Reading a protein surface through one binder: questions on a MobA-like NTP transferase domain

Arg150 is the one charged residue in an otherwise small and greasy patch on the target, a MobA-like NTP transferase domain-containing protein from Rhodanobacteraceae. Around it lie target alanines and leucines, with Ser145 and Ser146 adding some polarity. Every structure and binding effect described here is computed, not measured.

Target sequence: MATIAEYRPCLGVLLAGGQSSRMGRDKALLDWHGQPLIEHQLATLRAAGVDALRVSGEHPSHHGVADLASQLGPVGGLMSVAASVTGEVELLVIPVDMPRLSGALLQRLRVERWQARSLAFAEYVLPWRFRLDAASRALLLALASSAAPRARSLRALEAAMETEALALSKDEATQLVDCNTPELWNEMSR

The starting binder is a small helical protein of 89 residues, and it serves as the first template.

Starting binder sequence: GLEELIKELEEEIKELQEELEEYKQSFAAQVLKEMKKEYKRLKKTGDPGYEEFKEQYLAVKEAYKIVKRFYKEWIKEAKELLAEARALA

Structure prediction before any mutation:
Amino acid sequence: MATIAEYRPCLGVLLAGGQSSRMGRDKALLDWHGQPLIEHQLATLRAAGVDALRVSGEHPSHHGVADLASQLGPVGGLMSVAASVTGEVELLVIPVDMPRLSGALLQRLRVERWQARSLAFAEYVLPWRFRLDAASRALLLALASSAAPRARSLRALEAAMETEALALSKDEATQLVDCNTPELWNEMSR
Amino acid sequence: GLEELIKELEEEIKELQEELEEYKQSFAAQVLKEMKKEYKRLKKTGDPGYEEFKEQYLAVKEAYKIVKRFYKEWIKEAKELLAEARALA
Repeated sequence: MATIAEYRPCLGVLLAGGQSSRMGRDKALLDWHGQPLIEHQLATLRAAGVDALRVSGEHPSHHGVADLASQLGPVGGLMSVAASVTGEVELLVIPVDMPRLSGALLQRLRVERWQARSLAFAEYVLPWRFRLDAASRALLLALASSAAPRARSLRALEAAMETEALALSKDEATQLVDCNTPELWNEMSR
Repeated sequence: GLEELIKELEEEIKELQEELEEYKQSFAAQVLKEMKKEYKRLKKTGDPGYEEFKEQYLAVKEAYKIVKRFYKEWIKEAKELLAEARALA
């Protein structure tokens, strides 16, 4: 593993924007074991060893980056984060609704297959690590310019980047359970 | 039912074809057109910024082509499903 001479900064990105109609509130602000979920997830990104943090979405107390145009979905959120960054970096992207993610699992995405421009776990769109460079910036623009919601999805962007897949063990896969309903949230947050 | 699926696939194919034509007039298409003009100008004049601009131009061109390819693949997949559904009806 020849990572020393070619180290590229890694920015941890929390996707905290968009609607949360099923929860009745912004999921990022729900209490998770005594702290807001957004703070918990940012701590997880820090534990993965990222060099800096970005929050996608309107969260002023966490310096969130608001979407420049509504209804562009998560690609629009990443476009806005990309606009706040100059040069080439790695982005480590996680969703707000996977509270069981560990720093160790995320560190796998940072260090394994370091030559890959884009890497995610098999069968999962998030968490995700990709290189932000001229090519991926152009993909963000091209996908965001489409009228089709399917084109403005992270799945489409990951396909366009020819994302490589890492295997998960059964134990690791339990970390990727999302909290999409009030009932599941209540069960997980006890 | 099967007749409902056929109808839905026919509508999806038409919608995707229309969206692909609309994409050829999108903001990304306009950006590519303007960058192509600048690329040709810099190449012709031998401008020292040519090599850096070329990298950006080629990235935008490739990204645009990838999205058009997605539309074509989605249309092809829908047409294949439609053909299978019609064969079963």

Three binder helices meet the target. On helix 1, Glu12 forms a salt bridge with target Arg150, Glu19 lies against Ala148, and the side chain of Tyr23 hydrogen-bonds to the backbone of Ala142 while resting on Ser145 and Ser146. On helix 2, Phe27 and Val31 cover Leu141, and the backbone of Ala28 hydrogen-bonds to Ser145. Helix 3 supplies most of the nonpolar surface through Ala59, Ala63, Ile66, Val67, Phe70, Tyr71 and Trp74; Tyr71 also hydrogen-bonds to Ser146. Each variant below is compared with the template of the moment, which changes only when a variant is predicted to do better.

1. Problem: I hope you don't mind my asking, but does methionine in place of Glu22 reduce how well the binder holds onto the target? Solution: No, the predicted hold is essentially unaffected, and the template stays as it is. Residue 22 is on helix 1, where the glutamate only grazes target Ala147, and the methionine does the same. Swapping a charged side chain for a nonpolar one probably matters little here because so little of it meets the target.

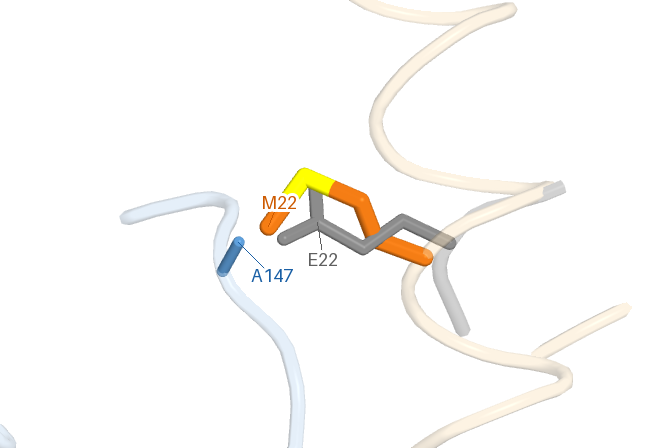
Close-up of methionine in place of Glu22, with target residue Ala147 drawn, the old side chain in gray, the new one in orange and the target in blue. In every panel, a dashed line is a polar contact in that particular model; some don't hold up in repeat predictions, and the text doesn't count them.

2. Problem: Should I prioritize serine in place of Tyr23 together with isoleucine in place of Ala63 when choosing which binders to make? Solution: No, deprioritize the pair; binding is predicted to fall by a large margin, and the template is kept. In the template, Tyr23 bonds to the backbone of Ala142 and rests on Ser145 and Ser146, while Ala63 on helix 3 fits against Ala138 and Leu139. The model gives no trustworthy placement for the variant, so its new contacts can't be read. Serine loses the aromatic ring and isoleucine adds bulk; either could plausibly hurt, and this variant can't say which does.

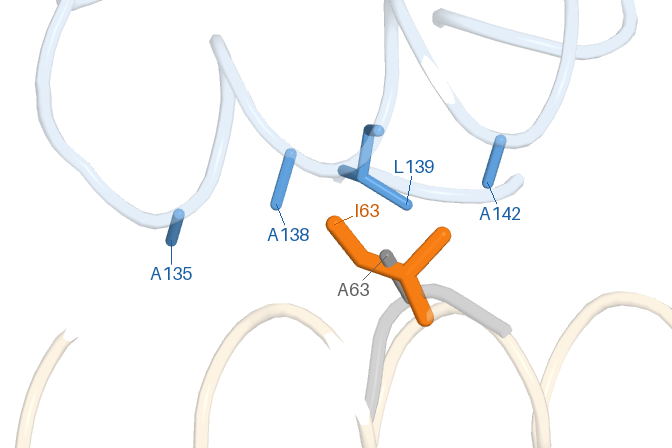
Close-up of isoleucine in place of Ala63, the variant laid onto the earlier design's pose, with target residues Ala135, Ala138, Leu139 and Ala142 drawn.

3. Problem: After asparagine replaces Phe70, does the binder bind the target more or less avidly? Solution: Less avidly, the model predicts, so the template stands. Phe70, on helix 3, covers target Leu143, Ala156, Ala159 and Ala160. Asparagine keeps no steady contact with any of them, and nearby Tyr71 shifts its packing from Ala148 to Ala151. The likely reason is polarity: a small amide is a poor substitute for an aromatic ring against an all-nonpolar surface.

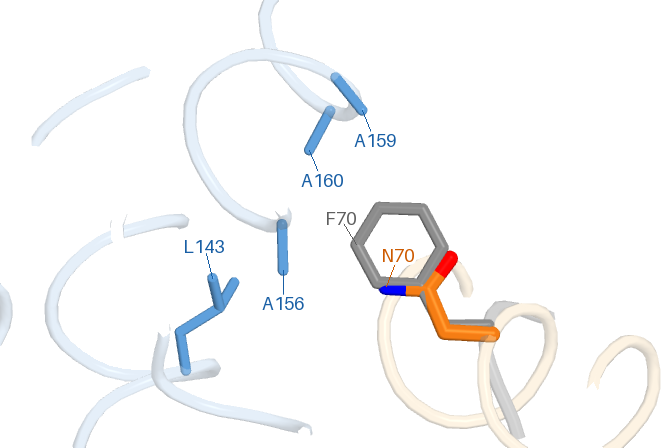
Close-up of asparagine in place of Phe70, with target residues Leu143, Ala156, Ala159 and Ala160 drawn.

4. Problem: Assess whether proline in place of Ala28 damages binding to the target. Solution: It does, by prediction; binding suffers, and the template is unchanged. Ala28 is on helix 2, and its backbone hydrogen-bonds to target Ser145. Proline touches Ala142 and Ser145 but loses that bond, and Tyr23 loses its bond to Ala142 along with its packing on both serines. Within the binder, Glu55 also ends up near the like-charged Glu88. Proline's backbone has less capacity for hydrogen bonding than alanine's, which probably explains at least the first loss.

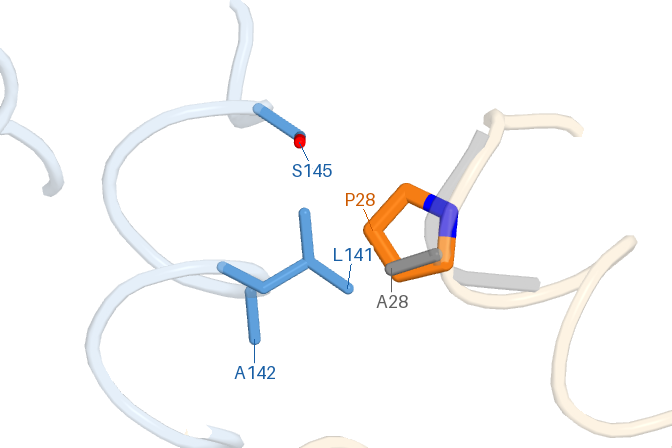
Close-up of proline in place of Ala28, with target residues Leu141, Ala142 and Ser145 drawn.

5. Problem: What's the binding outcome of glutamine in place of Glu12 combined with glutamate in place of Tyr64? Solution: A predicted reduction, so neither mutation is carried forward. Glu12 holds target Arg150 through a salt bridge, whereas the glutamine only brushes it. On helix 3, Tyr64 has a faint contact with Ala142 that the glutamate doesn't keep. The hydrogen bonds from Tyr23 to Ala142 and from Ala28 to Ser145 vanish as well. Glutamine has no charge to pair with arginine, a likely part of the story, though the two mutations aren't separated.

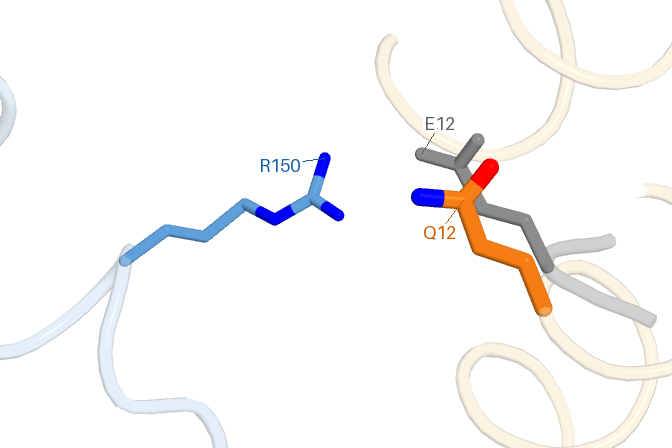
Close-up of glutamine in place of Glu12, with target residue Arg150 drawn.

6. Problem: I hope you don't mind my asking, but does leucine in place of Ala63 reduce how well the binder holds onto the target? Solution: Yes, the predicted hold is greatly reduced, and the template remains. Ala63 lies on helix 3 against target Ala138 and Leu139. With leucine there, the model can't place the interface reliably, so no replacement contacts can be described. Leucine suits a nonpolar surface in principle, so the trouble is more likely its size: the space that admits alanine may be too tight for it.

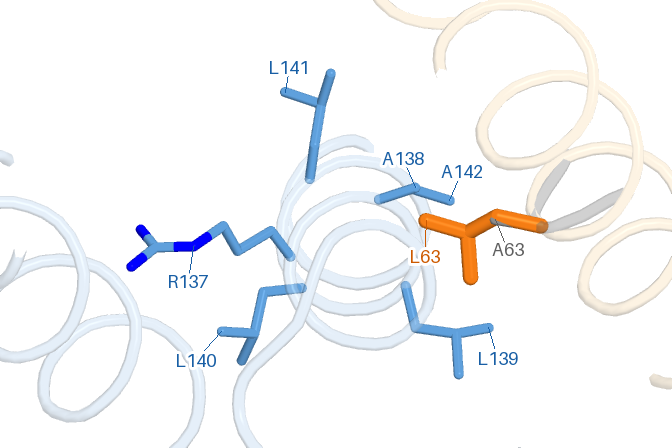
Close-up of leucine in place of Ala63, the variant laid onto the earlier design's pose, with target residues Arg137, Ala138, Leu139, Leu140, Leu141 and Ala142 drawn.

7. Problem: Should I prioritize lysine in place of Glu19 along with phenylalanine in place of Glu22 when choosing which binders to make? Solution: No, deprioritize them; binding is predicted to fall sharply, and the template is retained. Both positions are on helix 1, where Glu19 packs against target Ala148 and Glu22 just reaches Ala147. The variant has no dependable modelled pose, so the fate of these contacts is unclear. Together the mutations reverse one charge and add a large aromatic ring, and either change might be responsible.

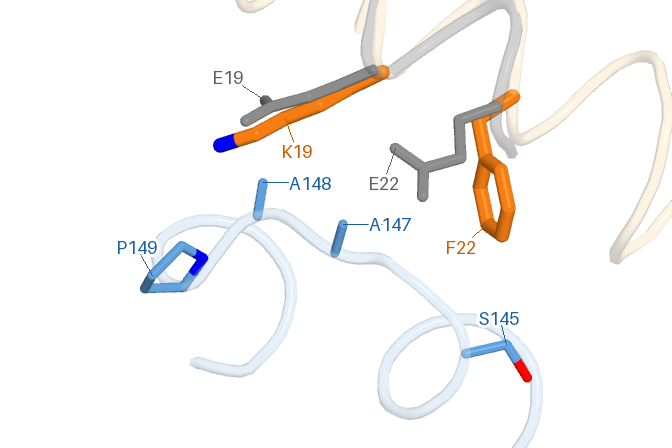
Close-up of phenylalanine in place of Glu22 and lysine in place of Glu19, the variant laid onto the earlier design's pose, with target residues Ser145, Ala147, Ala148 and Pro149 drawn.

8. Problem: After valine replaces Tyr23, does the binder bind the target more or less avidly? Solution: Far less avidly, according to the prediction, and the template holds its place. This mutation stands alone, so the loss belongs to position 23. The tyrosine offers both a side-chain hydrogen bond to the backbone of Ala142 and a broad ring over Ser145 and Ser146. Valine is smaller and can't hydrogen-bond through its side chain, which probably accounts for the drop, although the uncertain pose hides the detail.

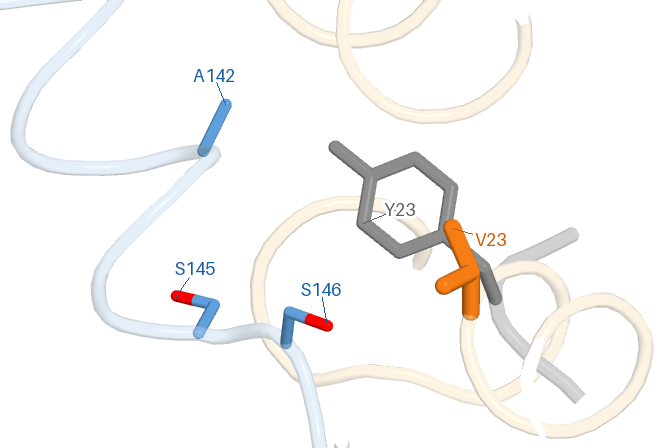
Close-up of valine in place of Tyr23, with target residues Ala142, Ser145 and Ser146 drawn.

9. Problem: Assess whether serine in place of Ile66 damages binding to the target. Solution: It does, and the predicted damage is large; the template isn't replaced. Ile66 is on helix 3, where it packs against target Leu139 and Ala160. Serine keeps only a trace of contact with Leu139 and none with Ala160. A short polar side chain likely gives too little nonpolar surface for this greasy spot.

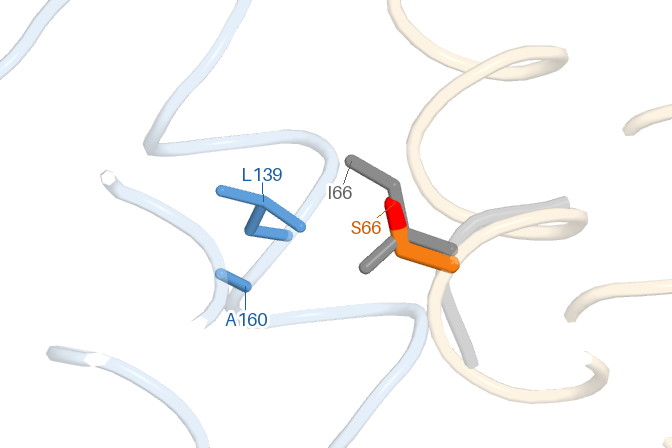
Close-up of serine in place of Ile66, with target residues Leu139 and Ala160 drawn.

10. Problem: What's the binding outcome of leucine in place of Val67? Solution: A large predicted reduction, leaving the template as before. On helix 3, Val67 touches target Ala142 and Leu143; leucine keeps Leu143 but exchanges Ala142 for Ala151. Binder Leu16 gains packing on Arg150, yet Tyr23 loses its hydrogen bond to Ala142 and its packing on Ser145, and Ala28 loses its backbone bond to Ser145. Both side chains are nonpolar, so the difference in size and shape is the likelier cause.

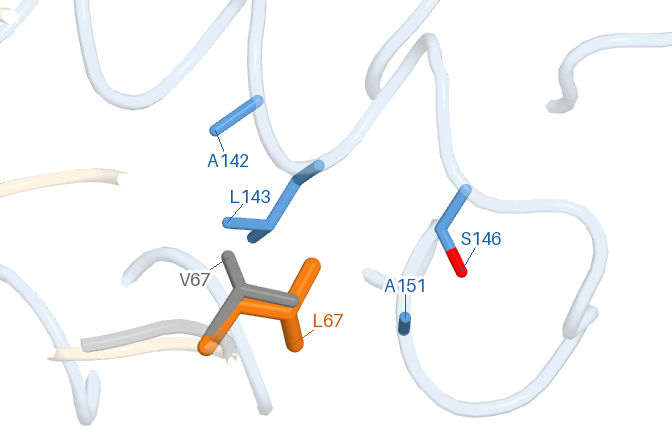
Close-up of leucine in place of Val67, with target residues Ala142, Leu143, Ser146 and Ala151 drawn.

11. Problem: I hope you don't mind my asking, but do histidine in place of Tyr23 and asparagine in place of Phe27 reduce how well the binder holds onto the target? Solution: Yes, the hold is predicted to be much weaker, and the template continues unchanged. Tyr23 bonds to Ala142 and covers the two serines, while Phe27, on helix 2, packs against target Leu141. The variant's pose can't be trusted, so its contacts remain unknown. Asparagine is a polar partner for a leucine, a plausible handicap, but the histidine may contribute just as much.

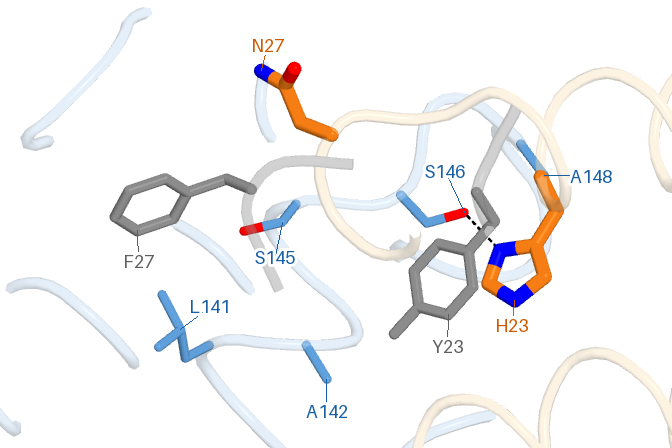
Close-up of histidine in place of Tyr23 and asparagine in place of Phe27, with target residues Leu141, Ala142, Ser145, Ser146 and Ala148 drawn.

12. Problem: Should I prioritize glutamine in place of Glu19 when choosing which binders to make? Solution: Yes, prioritize it; binding is predicted to rise, and this variant becomes the new template. The contact itself looks the same, with residue 19 packing on target Ala148 before and after, so the contact list doesn't explain the gain. One possible reason is that a neutral amide rests more comfortably than a full charge beside a small nonpolar alanine.

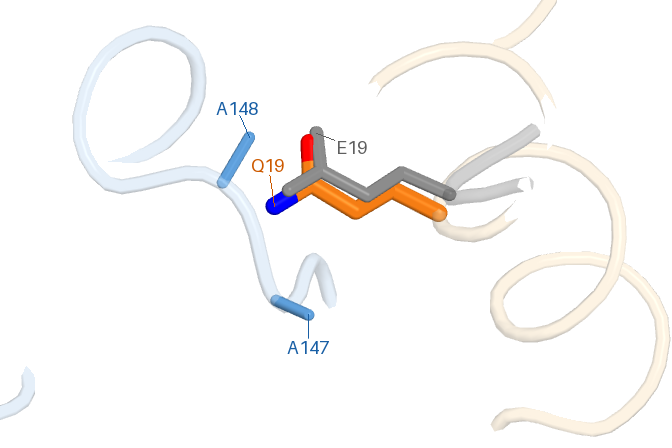
Close-up of glutamine in place of Glu19, with target residues Ala147 and Ala148 drawn.

13. Problem: After lysine replaces Glu55 and methionine replaces Val60, does the binder bind the target more or less avidly? Solution: More avidly, the prediction says, so both mutations join Gln19 in the template. Both sites are on helix 3. Residue 55 has no steady target contact in either form. Val60 barely meets target Ala138, whereas Met60 packs on Ala138, Leu141 and Ala142. Methionine's longer nonpolar side chain is a reasonable explanation, but lysine's share is untested.

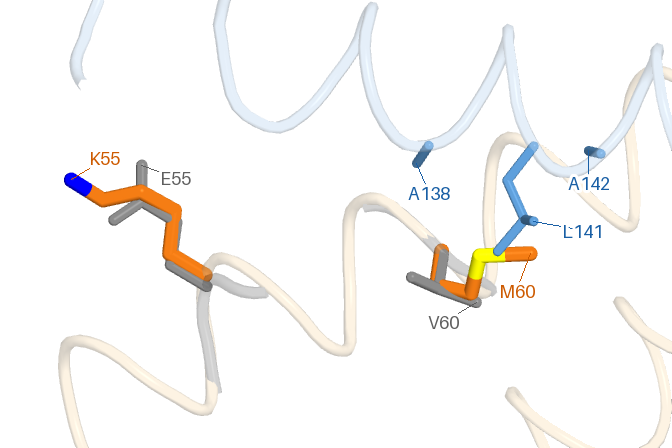
Close-up of methionine in place of Val60 and lysine in place of Glu55, with target residues Ala138, Leu141 and Ala142 drawn.

14. Problem: Assess whether tryptophan in place of Tyr23 damages binding to the target. Solution: It does; predicted binding suffers, and the template stays put. Tryptophan still packs on target Ser145 and Ser146, and now on Ala142 too, but the side-chain hydrogen bond to Ala142's backbone is gone. Ala28 also loses its backbone bond to Ser145, and Met60 lets go of Ala142. Aromatic surface alone seems not to be enough here, perhaps because tryptophan is bulkier than tyrosine.

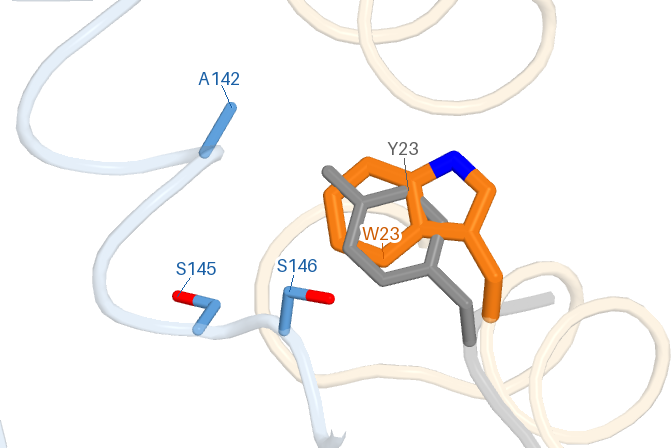
Close-up of tryptophan in place of Tyr23, with target residues Ala142, Ser145 and Ser146 drawn.

15. Problem: What's the binding outcome of arginine in place of Glu12 paired with valine in place of Phe27? Solution: A large predicted reduction, and the template is untouched. The binder is modelled in a different pose: Arg12 has no steady target contact, and Val27 packs on target Ala69 and Leu72 instead of Leu141. Arginine would bring a like charge toward Arg150, which may help to drive the binder away, but the smaller valine could matter too.

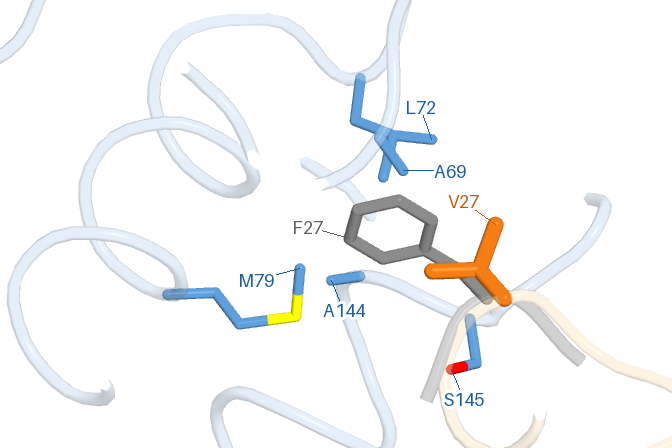
Close-up of valine in place of Phe27, the old binder laid onto the new pose, with target residues Ala69, Leu72, Met79, Ala144 and Ser145 drawn.

16. Problem: I hope you don't mind my asking, but does tyrosine in place of Met60 reduce how well the binder holds onto the target? Solution: Yes, the hold is predicted to be reduced, and the template keeps its methionine. Tyrosine still packs on target Ala138 and Leu141 but loses Ala142. Binder Glu77 gains a salt bridge with Arg150, which evidently doesn't make up the difference in the prediction. A bulky ring with a polar hydroxyl probably suits this aliphatic patch less well than methionine.

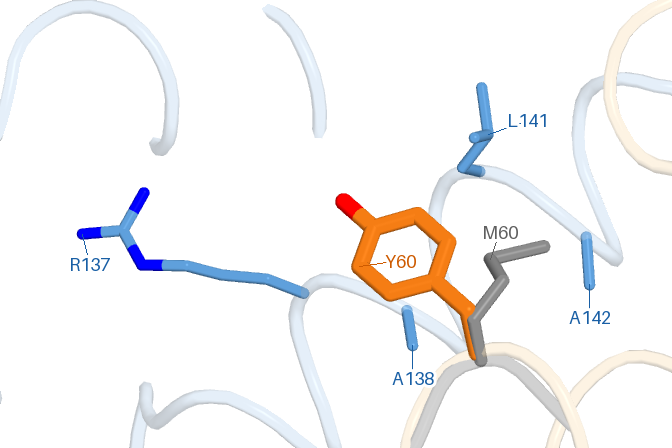
Close-up of tyrosine in place of Met60, with target residues Arg137, Ala138, Leu141 and Ala142 drawn.

The best design overall is therefore the starting binder with Gln19, Lys55 and Met60. It is predicted to bind far better than the start, with a confident modelled interface that keeps all the original contacts described above.

Final binder sequence: GLEELIKELEEEIKELQEQLEEYKQSFAAQVLKEMKKEYKRLKKTGDPGYEEFKKQYLAMKEAYKIVKRFYKEWIKEAKELLAEARALA

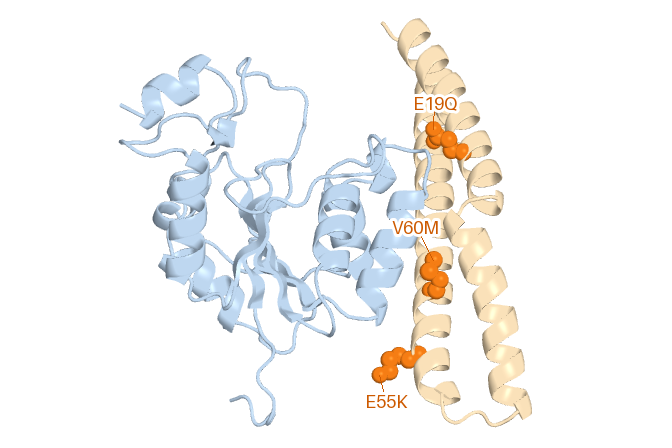
The whole final complex, with the target in pale blue, the binder in pale orange and the side chains that differ from the start shown as orange spheres.

What does this target want from a binder? The predictions favor a mostly nonpolar surface, closely fitted, with a few well-placed polar contacts. On helix 3, keep Ile66 and Phe70 nonpolar, since a polar replacement at either is predicted to cost binding. Keep Ala63 small and Val67 as valine: leucine at either position brings a large predicted loss. Methionine is the best choice seen at position 60, ahead of tyrosine, though its gain over valine arrives together with Lys55.

At position 23, tyrosine is favored for combining a ring with a side-chain hydrogen bond; valine and tryptophan each fall short on their own. At position 28, avoid proline and preserve the backbone bond to Ser145. Position 19 favors neutral glutamine over glutamate, while position 22 tolerates methionine.

An acidic residue at position 12 makes sense opposite Arg150, and a large nonpolar one at position 27 makes sense over Leu141. Both lessons are tentative, because those positions change only alongside others. Val31, Ala59, Tyr71 and Trp74 also touch the target but are never varied, so their importance is inferred from contacts alone.